# Reading a nanobody interface with human RPABC3

A valine flanked by a tyrosine and a methionine sits on a β-strand at the heart of this binding site. It belongs to human RPABC3, a subunit shared by RNA polymerases I, II and III, and our binder is a 126-residue nanobody.

Target sequence: AGILFEDIFDVKDIDPEGKKFDRVSRLHCESESFKMDLILDVNIQIYPVDLGDKFRLVIASTLYEDGTLDDGEYNPTDDRPSRADQFEYVMYGKVYRIEGDETSTEAATRLSAYVSYGGLLMRLQGDANNLHGFEVDSRVYLLMKKLAF

Starting nanobody: QVQLVESGGGLVQAGGSLRLSCAASGRTSSITVTGWYRQAPGKQRELVAAIDIGGGTEYGDFVKGRFTISRGNAKNTVYLQMNSLSVEDTAVYYCAASTFNGAGGAFYIPLNYKYWGQGTQVTVSS

Backbone model:
Amino acid sequence: AGILFEDIFDVKDIDPEGKKFDRVSRLHCESESFKMDLILDVNIQIYPVDLGDKFRLVIASTLYEDGTLDDGEYNPTDDRPSRADQFEYVMYGKVYRIEGDETSTEAATRLSAYVSYGGLLMRLQGDANNLHGFEVDSRVYLLMKKLAF
Amino acid sequence: QVQLVESGGGLVQAGGSLRLSCAASGRTSSITVTGWYRQAPGKQRELVAAIDIGGGTEYGDFVKGRFTISRGNAKNTVYLQMNSLSVEDTAVYYCAASTFNGAGGAFYIPLNYKYWGQGTQVTVSS
């Protein structure tokens, strides 16, 4: 409940167009499971990432594990666990574009979702069935944890 | 377990300055982000400033260059220097700390901060 997308990604390239900011890298990743393509900006000053790393990615609409909507507010009497407790890196952002190729039958089954996390960008591309939870203008969390394979 | 204690609040005239301090104690090695939030009566808590372990900072839009967050080298202390204060800055200011890394808008979300101080009142008079 509350999870819009999850998969394991393999980092295939880092900053292929060059690095614009010392603390940010643009990752080009491919899905292990669902043939998804991911482009993702990451603050590598606080969360280093290397070529060939694998990581679990979750996109969620709420940090509450039971799927209850959150408004992002702190409640001192609420001690429910956060999804973030299981991850190493968190971003919060807004879906600003969803697009597909409208000139072919394959485009009807393949979409790109674009999210901005305070200026750090994500493009998540693949089978529309894996992206049905994304809506333009909705707010989402990105949760990431490197895997030791 | 982490405890956060704010200090430096008080009454100040408009145009004046205050410096807030947040002292962390306990298992402070787990802290990855420290931030300042404020809450005025009838409003939600809003981000004032945050600083991560790498020295990256974020500020709320209303700050407009007037406030600076910084970290003390020898202590588990984070400072908020507040200049050019106006009556609209009157609020309770809270120190908060997170144990996971945050970026890209995550600093704005109070739910991402696991530890909170008791708050210190800042009152700006005309």
């Amino acid at each position: 409940a509350g999870i819009l997308f999850e998969d394991i990604f393999d980092v295939k390239d880092i900053d292929p167009e060059g690095k614009k900011f010392d603390r940010v890298s643009r990752l080009h990743c491919e899905s292990e499971s669902f043939k998804m393509d991911l482009i993702l900006d990451v603050n590598i000053q606080i969360y280093p990432v290397d070529l060939g790393d694998k990581f679990r990615l979750v996109i969620a609409s709420t940090l509450y594990e039971d799927g209850t909507l959150d408004d992002g507010e702190y409640n001192p009497t609420d001690d429910r666990p956060s999804r973030a407790d299981q991850f190493e890196y968190v971003m919060y952002g807004k879906v600003y574009r969803i697009e597909g190729d409208e000139t072919s039958t394959e485009a009807a089954t393949r979409l790109s979702a674009y999210v901005s996390y305070g200026g750090l960008l994500m493009r998540l591309q693949g089978d529309a069935n894996n992206l049905h939870g994304f809506e333009v203008d909705s707010r989402v969390y990105l949760l990431m944890k490197k895997l030791a394979f | 377990q982490v405890q956060l204690v704010e200090s430096g609040g008080g009454l100040v005239q408009a145009g004046g300055s205050l410096r807030l301090s947040c002292a962390a104690s306990g298992r402070t090695s787990s802290i990855t982000v420290t931030g300042w939030y404020r809450q005025a009566p009838g409003k939600q808590r809003e981000l004032v400033a945050a600083i991560d372990i790498g020295g990256g900072t974020e500020y709320g839009d209303f700050v407009k260059g007037r406030f600076t967050i910084s970290r003390g080298n020898a202590k588990n202390t984070v400072y908020l220097q507040m200049n050019s204060l106006s009556v609209e800055d009157t609020a309770v200011y809270y120190c908060a700390a997170s144990t996971f890394n945050g970026a890209g808008g995550a600093f704005y979300i109070p739910l991402n901060y696991k530890y909170w101080g008791q708050g210190t009142q800042v009152t700006v008079s005309s």

Numbering runs sequentially along each chain, without an antibody scheme. The valine is target Val90, and the nanobody's CDR3 loop lies alongside it, making backbone hydrogen bonds to target Glu88, Val90 and Tyr92. CDR2 meets the target loop carrying Gln45 and Ile46.

Each trial is compared with the parent sequence, the best design so far. All structures and effects here are computed predictions, judged at the interface rather than measured.

## 1. D52V

What happens if a CDR2 aspartate becomes a nonpolar valine?

Result: D52V is predicted to bind worse. Binder Asp52 rests against target Ile46, seemingly a suitable neighbour for valine. The variant cannot be placed reliably, however, so its contacts offer no explanation. Asp52 stays.

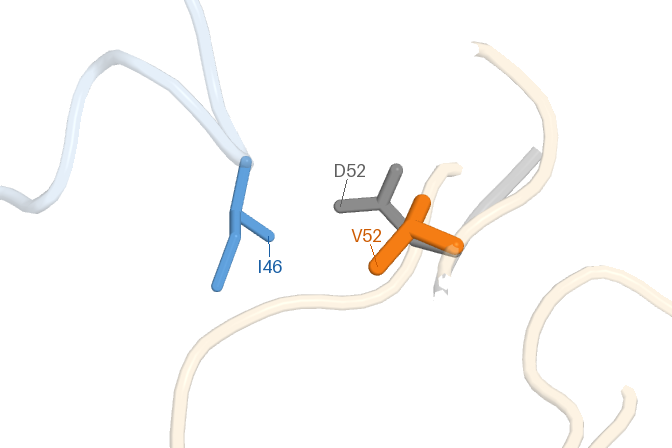
D52V near target Ile46, with the old binder overlaid on the new pose, the old side chain gray, the new one orange and the target blue. Here and below, any dashes link polar atoms that lie close in one sampled model; only those that persist from model to model count as bonds in the text.

## 2. G102I

How does CDR3 respond when a glycine becomes isoleucine?

Result: G102I is predicted to bind far better and enters the parent sequence. Both residues only graze target Ile46 and Val90, and binder Asn101 loses its hydrogen bond to the Ile46 backbone, so contacts do not explain the gain. Perhaps replacing flexible glycine biases the loop toward its bound shape.

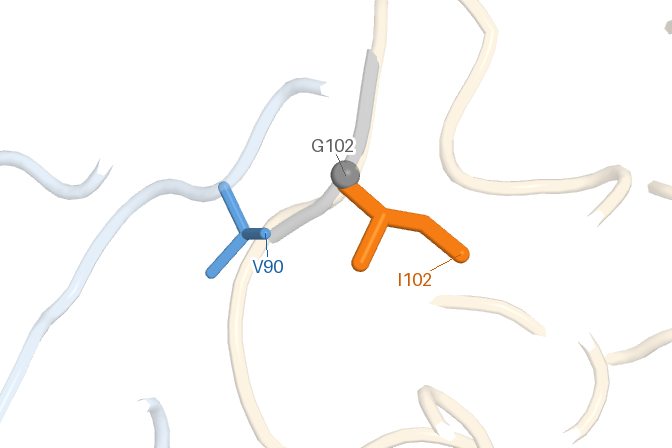
G102I beside target Val90.

## 3. N101W+G104D

What if tryptophan and aspartate enter the stretch that follows the target strand?

Result: Computed binding goes down sharply, and the pair is dropped. In the parent sequence, Asn101 touches target Ile46 and Tyr89 and bonds to the backbone of Glu88 and Val90, while binder Gly104 pairs with target Tyr92. The variant has no dependable pose. Disrupted backbone pairing is plausible, but neither substitution can be blamed alone.

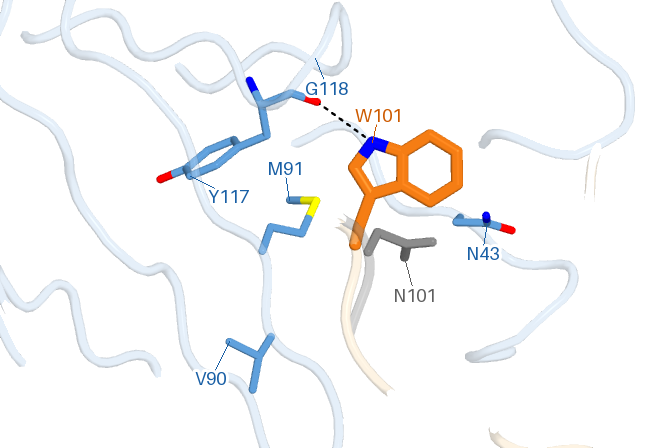
N101W, with the old binder overlaid on the new pose, near target Asn43, Val90, Met91 and Tyr117.

## 4. F100K

What does a positive charge do in place of a CDR3 aromatic ring?

Result: Computed binding is about the same, so Phe100 stays. The ring contacts target Ala84 and Val90, whereas lysine keeps Ala84, leaves Val90 and forms a salt bridge with target Asp85. The bridge may be offset by lost nonpolar contacts, including that of binder Asn101 with target Ile46.

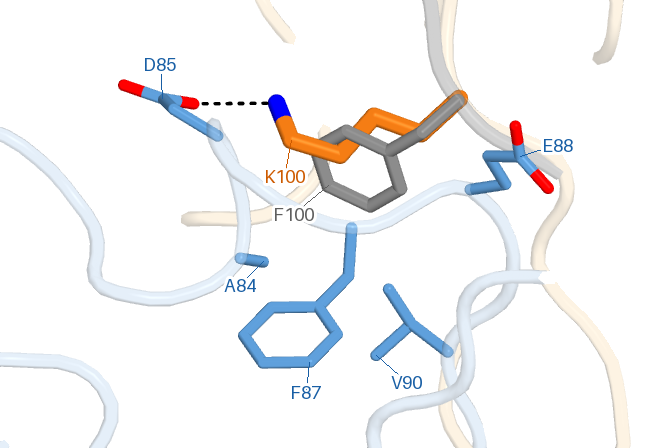
F100K with target Ala84, Asp85 and Val90.

## 5. I102F+G104S

Suppose two CDR3 residues grow, to phenylalanine and serine: what follows?

Result: The pair is predicted to destabilize the complex greatly and is set aside. Binder Phe102, like isoleucine, only brushes the target. Ser104 exchanges glycine's backbone bond with target Tyr92 for a bond to the backbone of target Tyr117, and binder Asp52 loses a salt bridge to target Arg23. Altered strand pairing may be responsible, although the phenylalanine could also contribute.

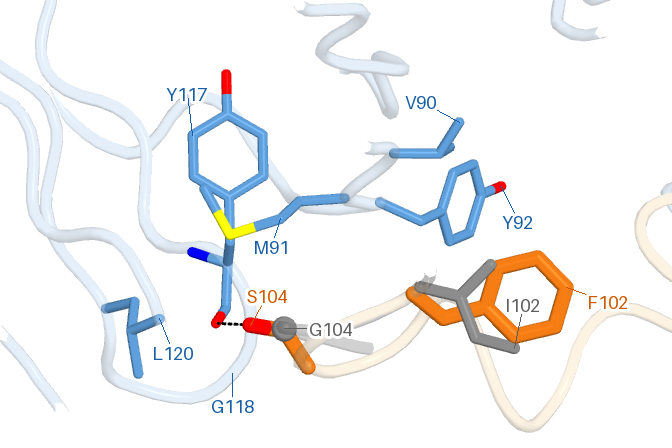
I102F+G104S among target Val90, Met91, Tyr92 and Tyr117.

## 6. N112Y

Farther along CDR3, how does tyrosine compare with asparagine?

Result: N112Y is expected to hurt and is not kept. Binder Asn112 scarcely reaches target Leu63, Val90 and Tyr141. Tyrosine presses against these and Ala84, and bonds to the backbone of target Met91. Added contacts evidently guarantee nothing: the ring may crowd the loop, since binder Ile109 loses touch with target Gly72.

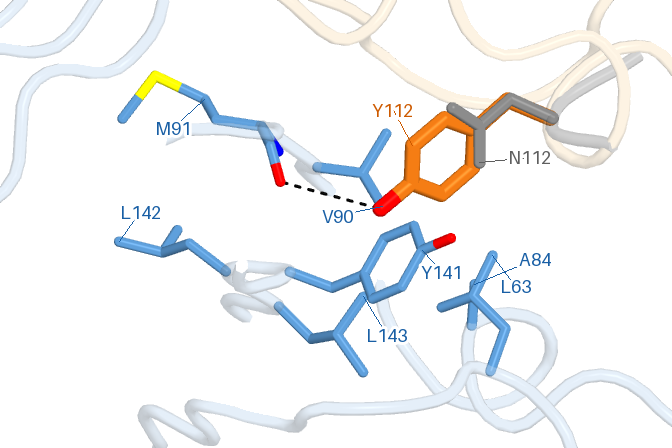
N112Y with target Leu63, Ala84, Val90, Met91 and Tyr141.

## 7. F100N+A106Y

What if CDR3 gives up a ring at one position and acquires one at another?

Result: This variant is predicted to bind far worse, and the parent sequence stands. Binder Asn100 retains target Ala84 and Val90 and bonds to the backbone of Ala84 and Phe87. Binder Tyr106 extends alanine's contacts with target Val90 and Met91 to Tyr92 and Tyr141. Meanwhile, binder Leu111 leaves target Leu63 and the Asp52 salt bridge disappears. Bulk at 106 may displace its neighbours, but the substitutions are not tested separately.

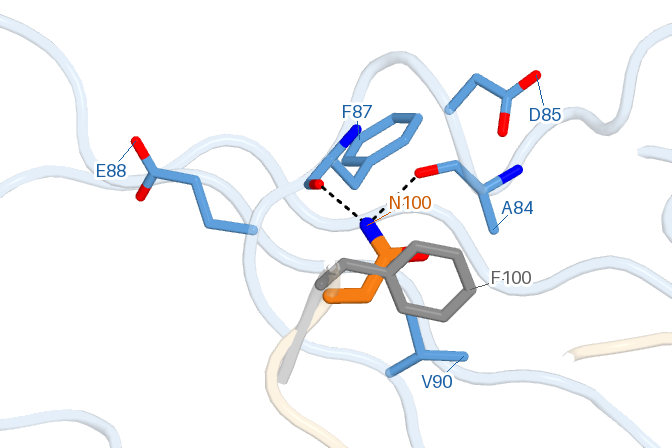
F100N near target Ala84, Phe87 and Val90.

## 8. I109V+N112L

How about shortening a CDR3 isoleucine to valine while turning Asn112 into leucine?

Result: Computed binding goes up, and both substitutions join the parent sequence. Binder Val109 keeps target Gly72 and Tyr92 and adds Tyr141, while Leu112 settles against target Leu63 and Val90. Binder Gly54 loses its bond to target Gln45, and Ala106 its contact with Val90. Leucine may suit this nonpolar patch better than polar asparagine or bulky tyrosine, but the credit belongs to the pair.

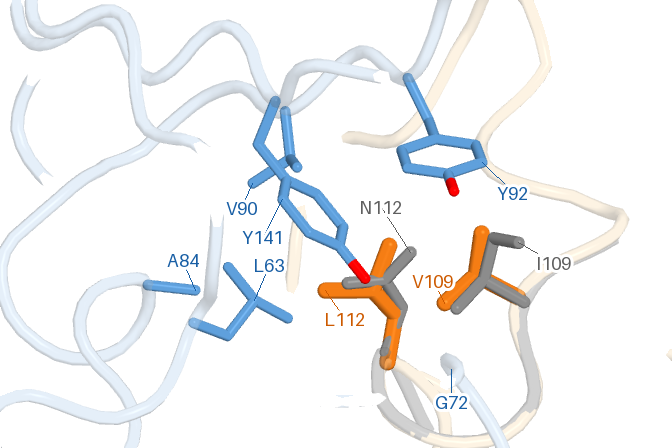
I109V+N112L with target Leu63, Gly72, Val90, Tyr92 and Tyr141.

## 9. F100K

How does lysine at 100 fare in this new background?

Result: Predicted binding is again essentially unchanged, and phenylalanine remains. Lysine preserves the ring's contacts with target Ala84 and Asp85, gives up Val90 and bonds to the Ala84 backbone, this time without a salt bridge. Polar and nonpolar interactions seem to trade evenly here.

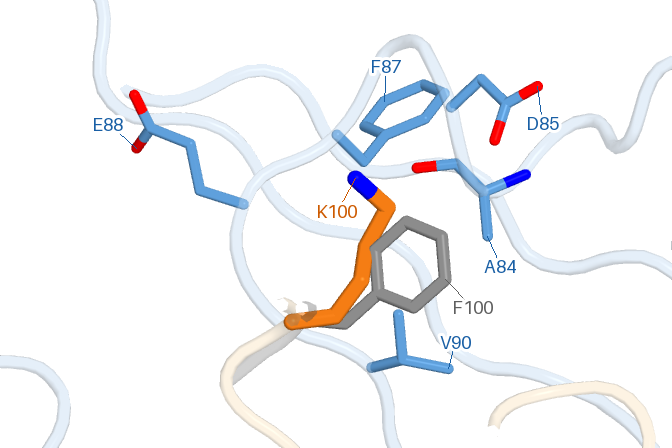
F100K beside target Ala84, Asp85 and Val90.

## 10. A103D

What happens when a CDR3 alanine facing the strand becomes aspartate?

Result: A103D is predicted to destabilize the complex, so alanine stays. Its methyl group lies against target Tyr89 and Met91. Aspartate loses Met91 but gains a salt bridge with target Arg23 and a hydrogen bond to Asn43. Binder Asp52 loses its own bridge to Arg23, and the backbone bond with target Tyr92 shifts from binder Gly104 to Gly105. The new charge may simply compete for a partner while distorting the loop.

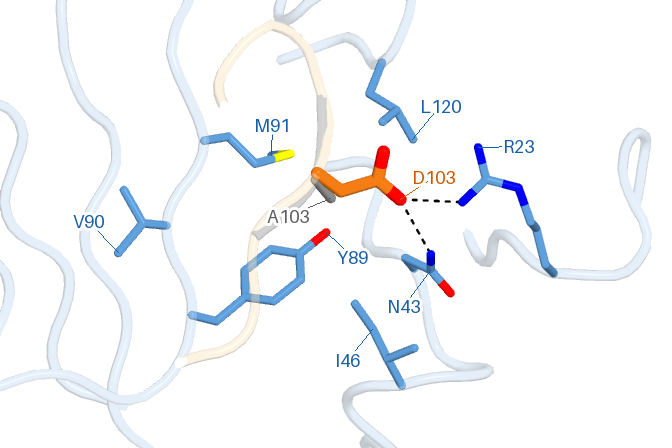
A103D among target Arg23, Asn43, Tyr89 and Met91.

## 11. G54Y

Back in CDR2, what does tyrosine do in place of glycine?

Result: Computed binding holds level, and Gly54 is retained. Tyrosine leans on target Gln45 and Ile46, which glycine hardly reaches. Losses elsewhere may cancel this: binder Asp52 leaves Ile46, and binder Leu111 loses its contact with target Leu63 and its backbone bond to Gly72.

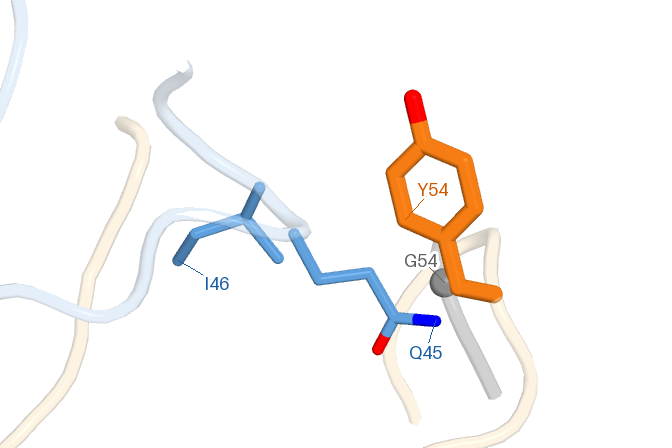
G54Y with target Gln45 and Ile46.

## 12. I102L

Does it matter whether CDR3 carries isoleucine or its isomer leucine?

Result: I102L is predicted to stabilize the complex and is carried forward. Either side chain only skims target Ile46 and Val90, but binder Ala106 regains contact with Val90. Moving the branch away from the backbone may let the loop sit more comfortably while keeping it less flexible than with glycine.

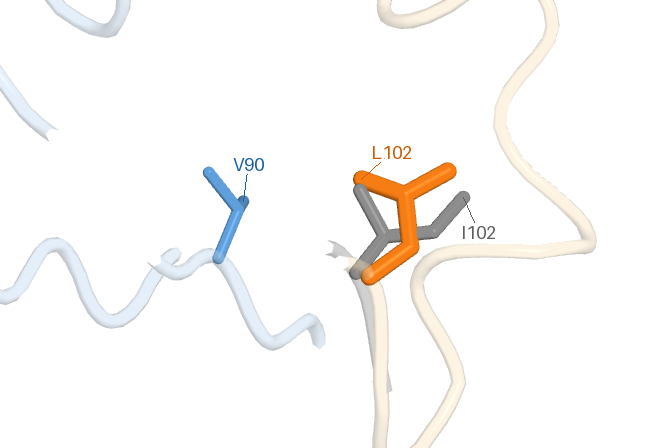
I102L beside target Val90.

## 13. G54L

And what of leucine at the CDR2 glycine?

Result: G54L is expected to make little difference and is not adopted. Glycine's backbone bond to target Gln45, present again in this parent sequence, gives way to contacts with Gln45 and Ile46. As with tyrosine, binder Asp52 loses Ile46, suggesting that one contact merely replaces another.

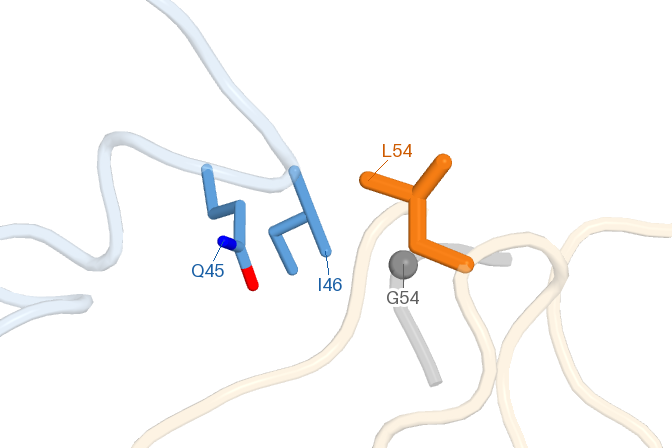
G54L with target Gln45 and Ile46.

## 14. F100H

What if the ring at 100 becomes the smaller, more polar histidine?

Result: F100H is predicted to bind about equally well, leaving the parent sequence unchanged. Histidine keeps target Ala84 and Val90, drops Asp85 and bonds to the Ala84 backbone. Together with lysine, this suggests a tolerant position.

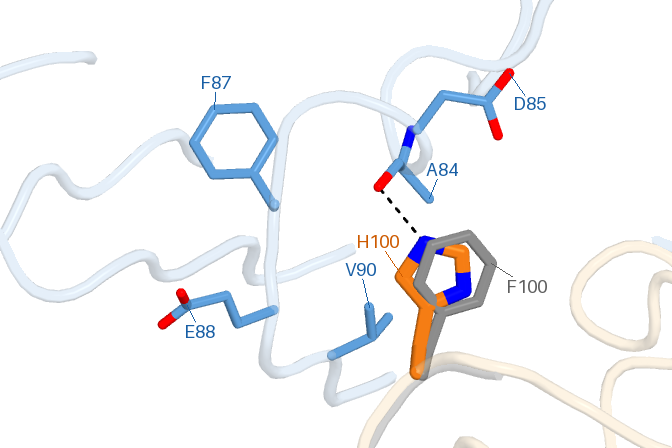
F100H near target Ala84, Asp85 and Val90.

## 15. L111G+L112A

What follows when neighbouring CDR3 leucines become glycine and alanine?

Result: Computed binding goes down, and both leucines stay. Binder Gly111 keeps the backbone bond to target Gly72 but loses leucine's packing against Leu63, Tyr64, Asp70 and Gly72. Binder Ala112 leaves target Val90 and hardly reaches Leu63. Reduced hydrophobic burial is the likely cost, though its division between the positions is unknown.

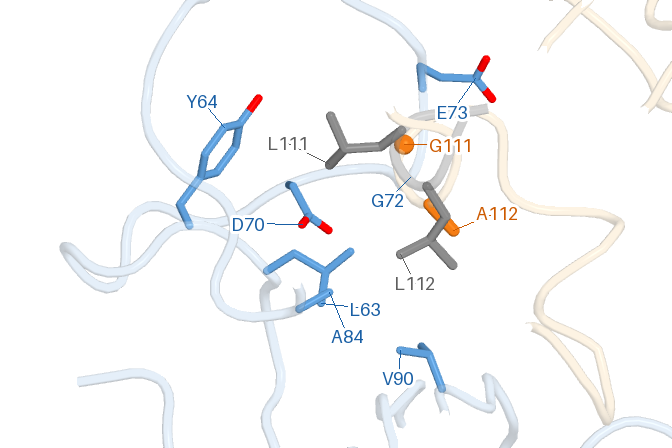
L111G+L112A with target Leu63, Tyr64, Asp70, Gly72 and Val90.

## What does this target want?

The best design of the series carries G102L+I109V+N112L and is predicted to bind far better than the start, with a confidently modelled interface.

Its sequence: QVQLVESGGGLVQAGGSLRLSCAASGRTSSITVTGWYRQAPGKQRELVAAIDIGGGTEYGDFVKGRFTISRGNAKNTVYLQMNSLSVEDTAVYYCAASTFNLAGGAFYVPLLYKYWGQGTQVTVSS

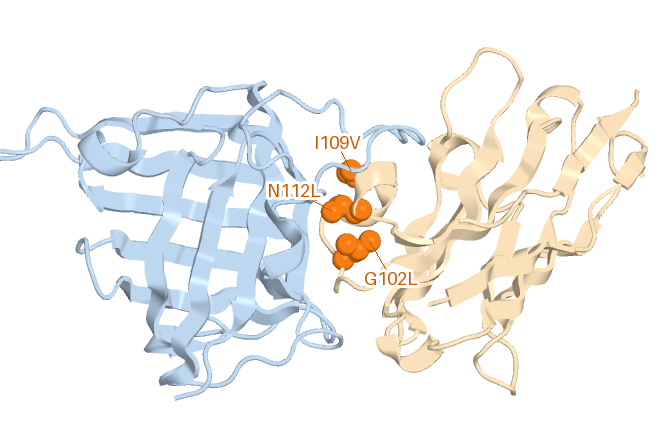
The whole complex, with the target pale blue, the binder pale orange and the side chains that differ from the start as orange spheres.

The predictions favor a CDR3 whose backbone pairs with target Glu88, Val90 and Tyr92 through binder Asn101, Ala103 and Gly104, with small side chains at 103, 104 and 106. At binder position 102 they prefer leucine to isoleucine, and isoleucine to glycine, perhaps for loop shape. Aliphatic binder residues Val109, Leu111 and Leu112 cover the target surface around Leu63, Val90 and Tyr141, while binder Arg45, Pro110 and Trp116 meet target Tyr74.

Binder position 100 accepts phenylalanine, lysine or histidine, and enlarging Gly54 brings no predicted gain. The predictions disfavor valine at 52, aspartate at 103, tyrosine at 112 and trimming 111 and 112 together. Larger residues at 101, 104 and 106 also look best avoided, although that evidence comes only from paired substitutions.